# Nanobody design against 3-deoxy-manno-octulosonate cytidylyltransferase

The target was 3-deoxy-manno-octulosonate cytidylyltransferase, a bacterial enzyme, and the sequence used may represent a single domain of it. The binding site centred on the end of a helix and the loop leading from it into a strand, together with neighbouring parts of the fold. This surface offered a mixture of exposed backbone, nonpolar side chains and charges.

Target sequence: MKTVAIIQARMNSERLPGKTLFQISGRPVLQYIIDRLIHCDGIAEIVVATSVMAENDAVDFYCIERKIACHRGPEEDVAKRFIEVLEKYGYESFVRVNGDSPLIDQRLISKGIKIFFNKNYDLVTNVFPRTYPKGQSVEVIKAESFKAAYSKMEEKDDKEHITRYFYSHSNEYEIFNFESGNYYGDIQLSVDTPRDMRVFENIIKKMDRSHWEYSYEDILRIYQNMTE

Starting nanobody (VHH) sequence: EVKLVESGGGLVQPGGSLRLSCAASGFTFKFAAMGWYRQTPGKQRDLVADITRFGRIDYGDSVKGRFTISRDNTKNTVYLQMNSLKPEDTAVYYCAASESGDGEYDYWGQGTQVTVSS

No affinities were measured, and all structures and outcomes described here were computed predictions. Residues are numbered sequentially along each chain, without an antibody numbering scheme.

In the starting model, the binder's CDR1 formed a salt bridge from Lys30 to target Asp41 and laid Phe31 against target His39, Cys40 and Asp41. In CDR2, Arg53 hydrogen-bonded to the target backbone at Leu37, Ile38, Cys40 and Ile43, while Phe54 covered the stretch from target Ile43 to Ile46. Binder Arg56 paired with target Glu45, and binder Asp50 and Asp58 both paired with target Lys67. In CDR3, Glu99 made a backbone hydrogen bond with target His39, and Ser100 rested against target Trp212.

## The CDR2 tip and the target's acidic residues

The first candidate carried F54Y, which rendered the binder less potent in predicted binding than the starting design. Binder Phe54 had lain against target Ile43, Ala44, Glu45 and Ile46, where the loop becomes a strand. Tyrosine adds only a hydroxyl to the ring, and that group may have lacked room or a hydrogen-bonding partner on this largely nonpolar patch. The variant could not be placed reliably on the target, so this explanation rested on the old contacts alone. Phe54 was kept.

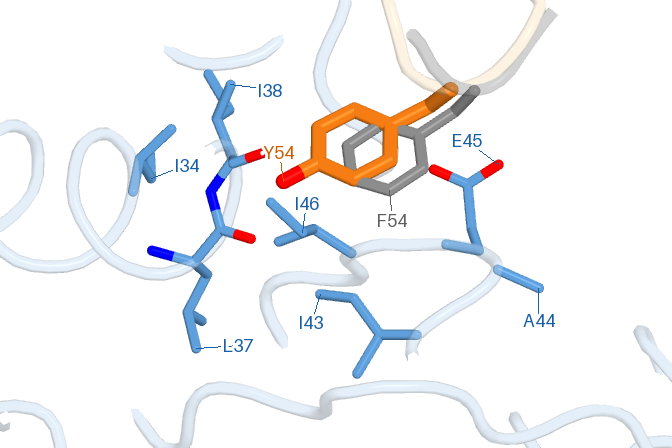
F54Y laid onto the earlier design's pose, with the old side chain in gray, the new one in orange and target residues, including Leu37, Ile38 and Ile43 to Ile46, in blue. Here and below, any dashes link polar atoms that lie close in one sampled model; the text counts only contacts that most of the models share.

The next candidate combined K30P in CDR1 with R56I in CDR2. All told, this variant was predicted to bind the target more weakly. Binder Lys30 had formed a salt bridge with target Asp41. Binder Arg56 had formed one with target Glu45, hydrogen-bonded to the backbone of Lys67 and lain against Lys67 and Ala69. No dependable pose emerged for the variant, but neither new side chain can pair with an acid, and proline also restricts the backbone of a loop. Either substitution or both could have been responsible, and neither was retained.

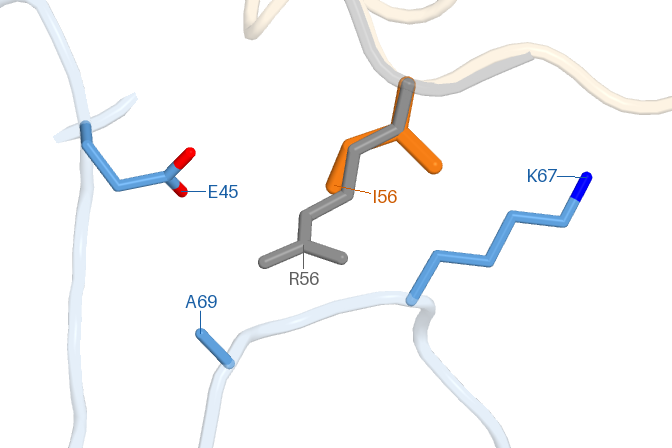
R56I laid onto the earlier design's pose beside target Glu45, Lys67 and Ala69.

F54V, again at the CDR2 tip, was expected to leave the binder less potent than the best design so far, which was still the starting one. Valine is nonpolar but short and branched, and it probably could not cover target Ile43 to Ile46 as the phenyl ring had. Its own contacts were unknown because the modelled placement was uncertain. Together with the tyrosine result, this suggested that the patch suited a side chain both large and wholly nonpolar. Phe54 again stayed.

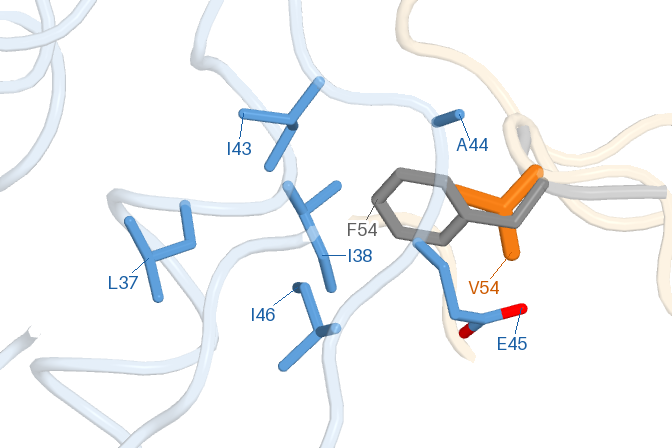
F54V superimposed on the earlier design's pose, near target Leu37, Ile38 and Ile43 to Ile46.

## CDR3, the CDR2 flank and the target's basic residues

D102Y, in CDR3, was highly favorable for predicted binding. Binder Asp102 had made no consistent contact with the target, whereas Tyr102 lay against Arg66 on a target helix. An aspartate might seem the natural partner for arginine, but arginine also has a flat guanidinium group and a hydrocarbon stem against which an aromatic ring can settle. The larger side chain probably turned an idle position into a useful part of the interface. This candidate became the best design so far, and Tyr102 was carried forward.

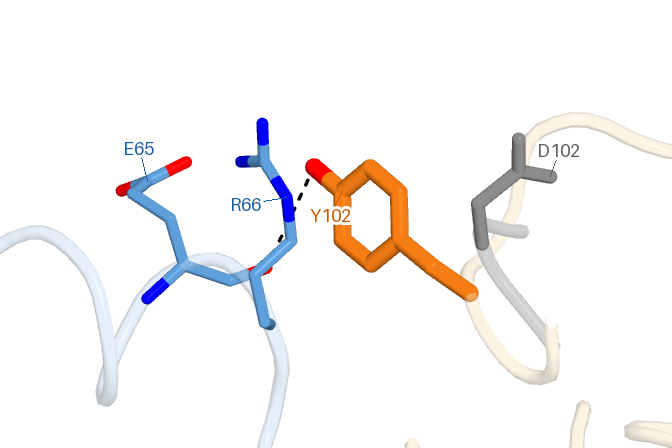
D102Y beside target Glu65 and Arg66.

As for T52E in CDR2, the binder ended up with worse predicted binding. Binder Thr52 had sat against target Lys67, but Glu52 only grazed it, and the salt bridge from binder Asp50 to that lysine disappeared. Binder Tyr102 gained a contact with target Ile38, which evidently did not compensate. Since Asp50 and Asp58 already served the lysine, another carboxylate may have crowded like charges together and upset the existing pairing. Thr52 was retained.

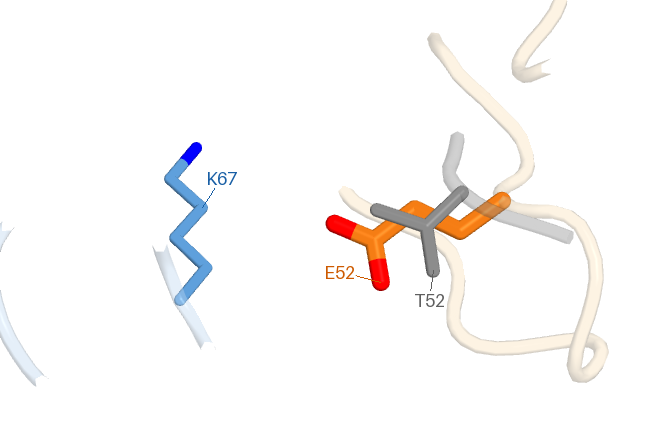
T52E next to target Lys67.

R56L in CDR2 and S100E in CDR3, made together, rendered the binder less potent according to the prediction. Leu56 still leaned on target Lys67 but lacked the arginine's salt bridge to Glu45, its hydrogen bond to the Lys67 backbone and its contact with Ala69. In the best design so far, binder Ser100 only brushed target Asp35, Ile38, His39 and Trp212, whereas Glu100 rested on Trp212 and formed a salt bridge with target Arg27. The losses at position 56 may have outweighed that new pair, although the effects of the substitutions could not be separated. Both were dropped.

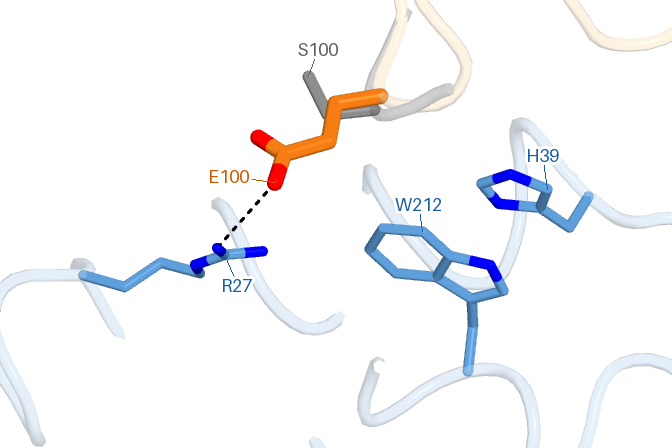
S100E with target Arg27, His39 and Trp212.

Another candidate carried D50L in CDR2. Overall, it was computed to bind the target much more weakly. Binder Asp50 had formed a salt bridge with target Lys67, and the similarly shaped but uncharged leucine found no lasting contact. A backbone hydrogen bond appeared between binder Tyr102 and target Arg66 without rescuing the design. The result pointed to the charge pair with Lys67 as an important part of the interface, and Asp50 was kept.

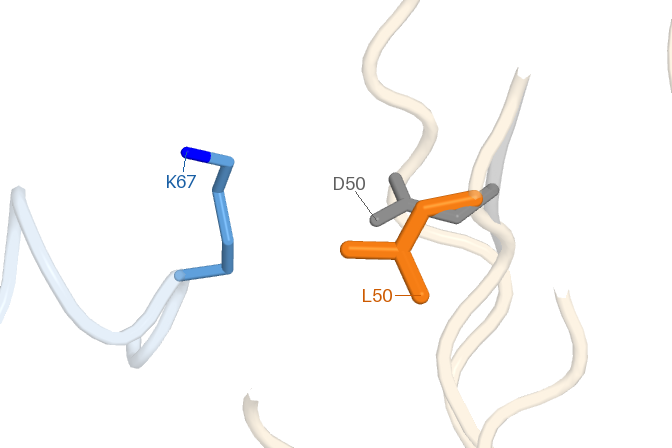
D50L shown with target Lys67.

## The CDR1 face

Relative to the best design so far, F31L was expected to make the binder far less potent. Binder Phe31 had spread over target His39, Cys40 and Asp41, where the helix runs into the loop. Leucine preserves nonpolar character but lacks the broad, flat face of a ring, which may have been what this surface required. The variant had no trustworthy pose from which to read new contacts, and it was set aside.

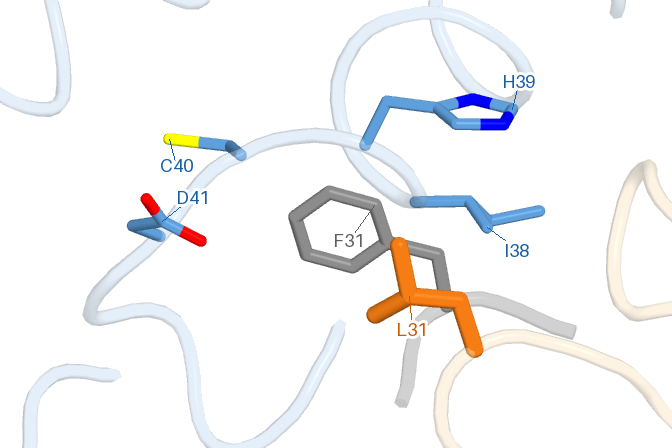
F31L near target Ile38, His39, Cys40 and Asp41.

F31I, at the same position, was strongly unfavorable for predicted binding. Isoleucine branches close to the backbone and likewise could not be expected to reproduce the ring's fit over target His39 to Asp41. Its placement was also too uncertain to interpret. Large losses with both aliphatic side chains suggested that hydrophobicity alone was insufficient here, and Phe31 remained.

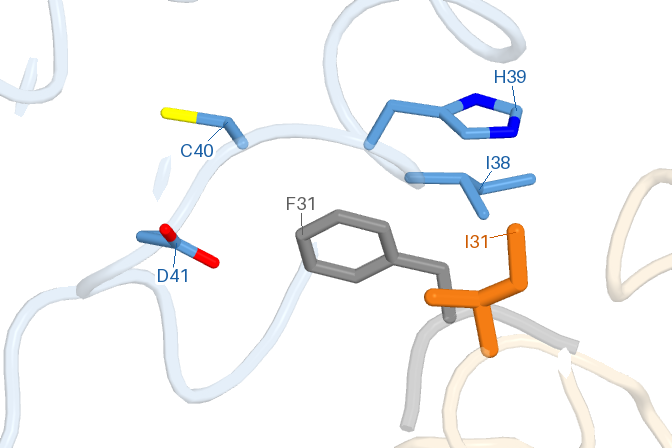
F31I beside the target segment from Ile38 to Asp41.

With A33M, also in CDR1, the binder ended up binding better in the prediction. Binder Ala33 had no persistent target contact, and Met33 reached only the fringe of target Lys67. Meanwhile, binder Arg53 lost its hydrogen bond to the backbone of target Leu37, and binder Asp58 lost its close packing against Lys67 while keeping the salt bridge. The longer side chain might have filled spare space, but the contacts did not explain the gain. Met33 joined Tyr102 in the best design so far.

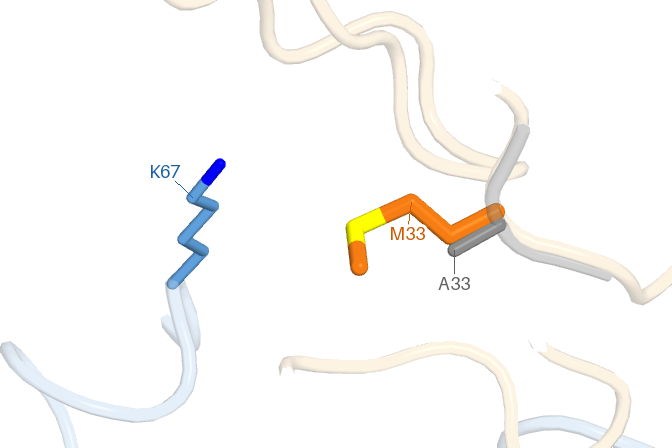
A33M with target Lys67.

## CDR2 and its CDR1 neighbour near target Lys67

The substitution R56K left the binder about as potent as before in predicted binding. In the design it was made from, binder Arg56 formed a salt bridge with target Glu45 and touched Ala69. Lys56 kept the salt bridge and gave up the Ala69 contact. A long, positively charged side chain therefore seemed sufficient in this setting. That reading also fitted the earlier isoleucine and leucine candidates, although each had carried a second substitution. With no advantage for lysine, Arg56 stayed.

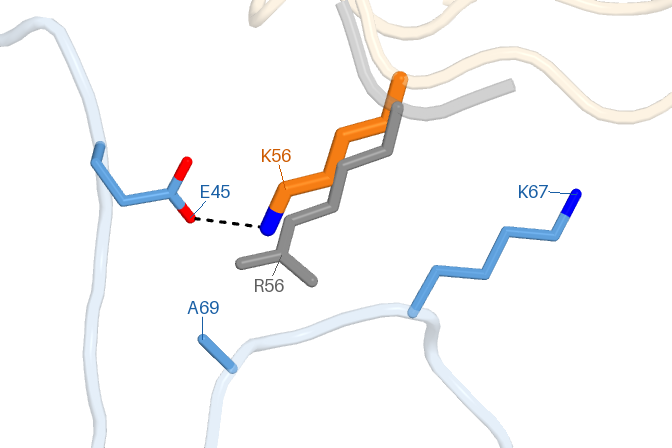
R56K among target Glu45, Lys67 and Ala69.

The next candidate carried D58Q, further along CDR2. All told, its modelled binding was far weaker. Binder Asp58 had formed a salt bridge with target Lys67, whereas Gln58 made only glancing contact. Glutamine is polar but neutral and somewhat longer, so the loss of the charge pair was the likeliest cause. Together with D50L, this implied that neither aspartate could cover for the other. Asp58 was retained.

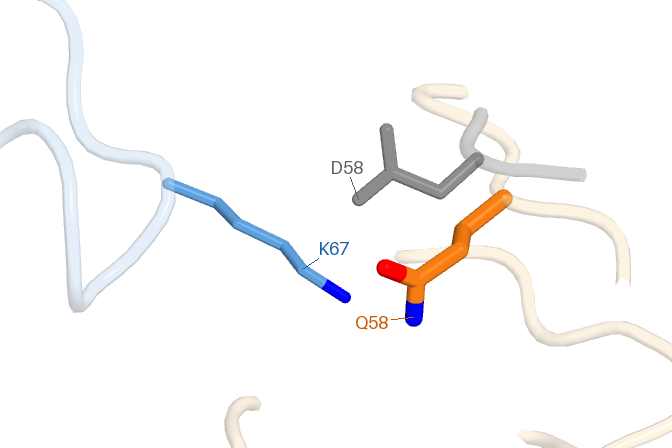
D58Q beside target Lys67.

M33Q in CDR1 and G55E in CDR2 were together expected to render the binder more potent than the best design so far. Gln33 only skimmed target Lys67, as methionine had, and neither glycine nor glutamate at position 55 held a contact with the target. The differences appeared elsewhere. Binder Phe31 gained contact with target Ile38, binder Arg53 recovered its hydrogen bond to the Leu37 backbone, and binder Arg56 settled against Lys67. The substitutions may have adjusted how the loops sat on the target, but neither could be credited alone. Both were carried forward with Tyr102.

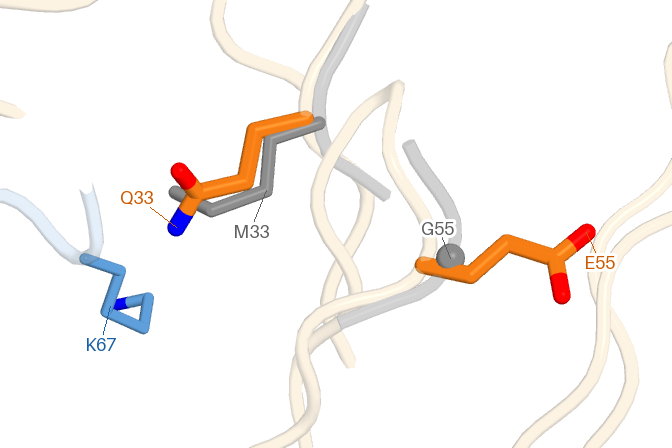
M33Q and G55E shown with target Lys67.

## Contacts along the target's central helix

The pairing of F31V in CDR1 with D58W in CDR2 was unfavorable for computed binding. Val31 still met target Ile38 and His39 but no longer reached Cys40 or Asp41. Trp58 lay against target Lys67 without the aspartate's salt bridge. Binder Arg53 also lost its hydrogen bond to the Leu37 backbone and its packing against Ile38, and binder Gly101 lost a backbone hydrogen bond with target Gln31. Each substitution removed a feature that earlier candidates had suggested was useful, but their shares of the decline were unknown. Neither was adopted.

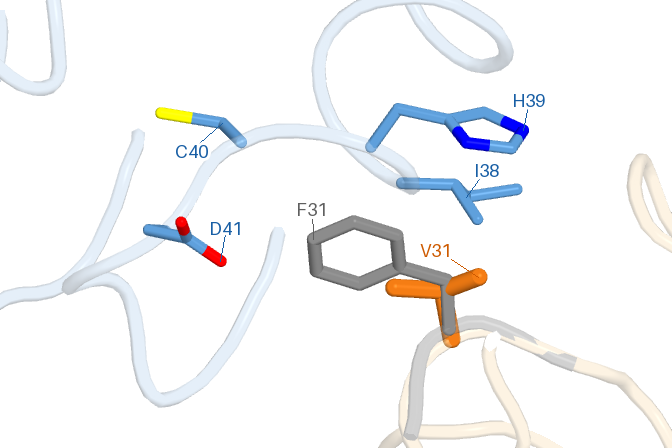
F31V with target Ile38, His39, Cys40 and Asp41.

As for S100Y in CDR3, predicted binding ended up far worse. In the best design so far, binder Ser100 hydrogen-bonded to target Asp35 and rested against Trp212. Tyr100 kept the Trp212 contact but hydrogen-bonded to target Arg27 instead. Neighbouring Gly101 lost its backbone hydrogen bonds with target Gln31 and Asp35, and binder Phe31 lost contact with target Ile38. The bulky ring probably displaced CDR3 from the helix, so Ser100 was kept.

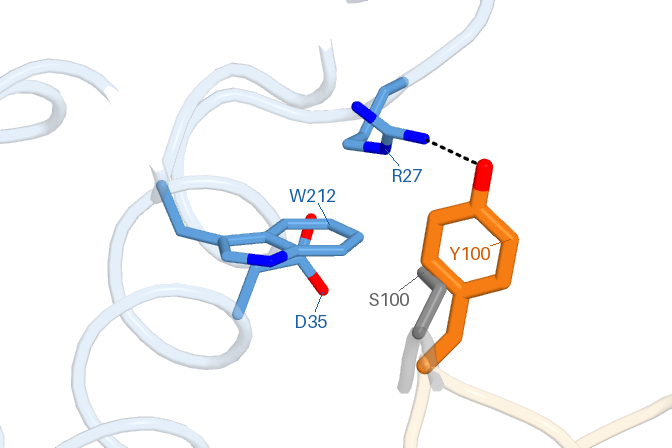
S100Y among target Arg27, Asp35 and Trp212.

## The interface as a whole

The best design overall carried A33Q, G55E and D102Y relative to the start. It was predicted to bind far better than the starting nanobody, with moderate confidence in the modelled interface.

Final sequence: EVKLVESGGGLVQPGGSLRLSCAASGFTFKFAQMGWYRQTPGKQRDLVADITRFERIDYGDSVKGRFTISRDNTKNTVYLQMNSLKPEDTAVYYCAASESGYGEYDYWGQGTQVTVSS

In this model, binder Tyr102 lay against target Arg27, Pro28, Gln31, Tyr62 and Arg66 and hydrogen-bonded to the backbone of Gly26, a broader role than it had when first introduced. Binder Arg56 touched target Lys67 and Ala69, although its salt bridge to Glu45 was not among the final contacts.

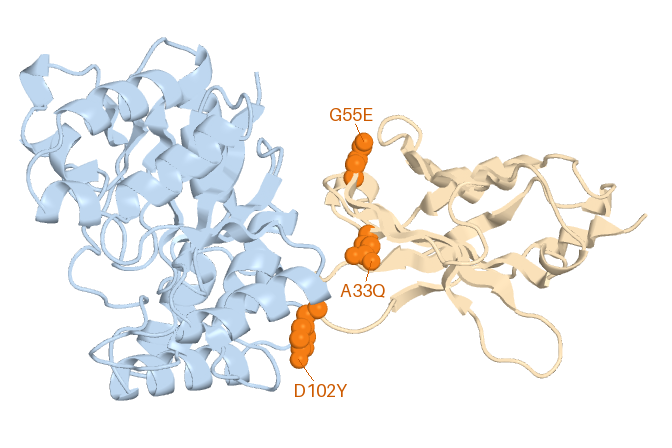
The final complex, with the target in pale blue, the binder in pale orange and the side chains introduced by A33Q, G55E and D102Y as orange spheres.

## What this target wanted from a binder

The predictions favored aromatic side chains at binder positions 31, 54 and 102. Phenylalanine suited both the helix end around target His39 and the patch from Ile43 to Ile46, while tyrosine near target Arg66 gave the largest gain. Target Lys67 was best served by aspartates at both binder positions 50 and 58, with a small, neutral threonine at 52. A positive side chain, arginine or lysine, appeared suitable at 56. The compact Ser100 and Gly101 seemed to let CDR3 approach target Gln31 and Asp35. Gln33 and Glu55 were favored as a pair, apparently indirectly. Binder Arg53 and Glu99 supplied hydrogen bonds but were never varied, and Lys30, the partner of target Asp41, was never varied alone.

The predictions disfavored aliphatic replacements for either phenylalanine, an added hydroxyl at 54, removal of either aspartate facing Lys67, a further acid at 52 and a bulky ring at 100. Candidates that gained a new contact while giving up established salt bridges or the hydrogen bonds of CDR3 were predicted to bind worse.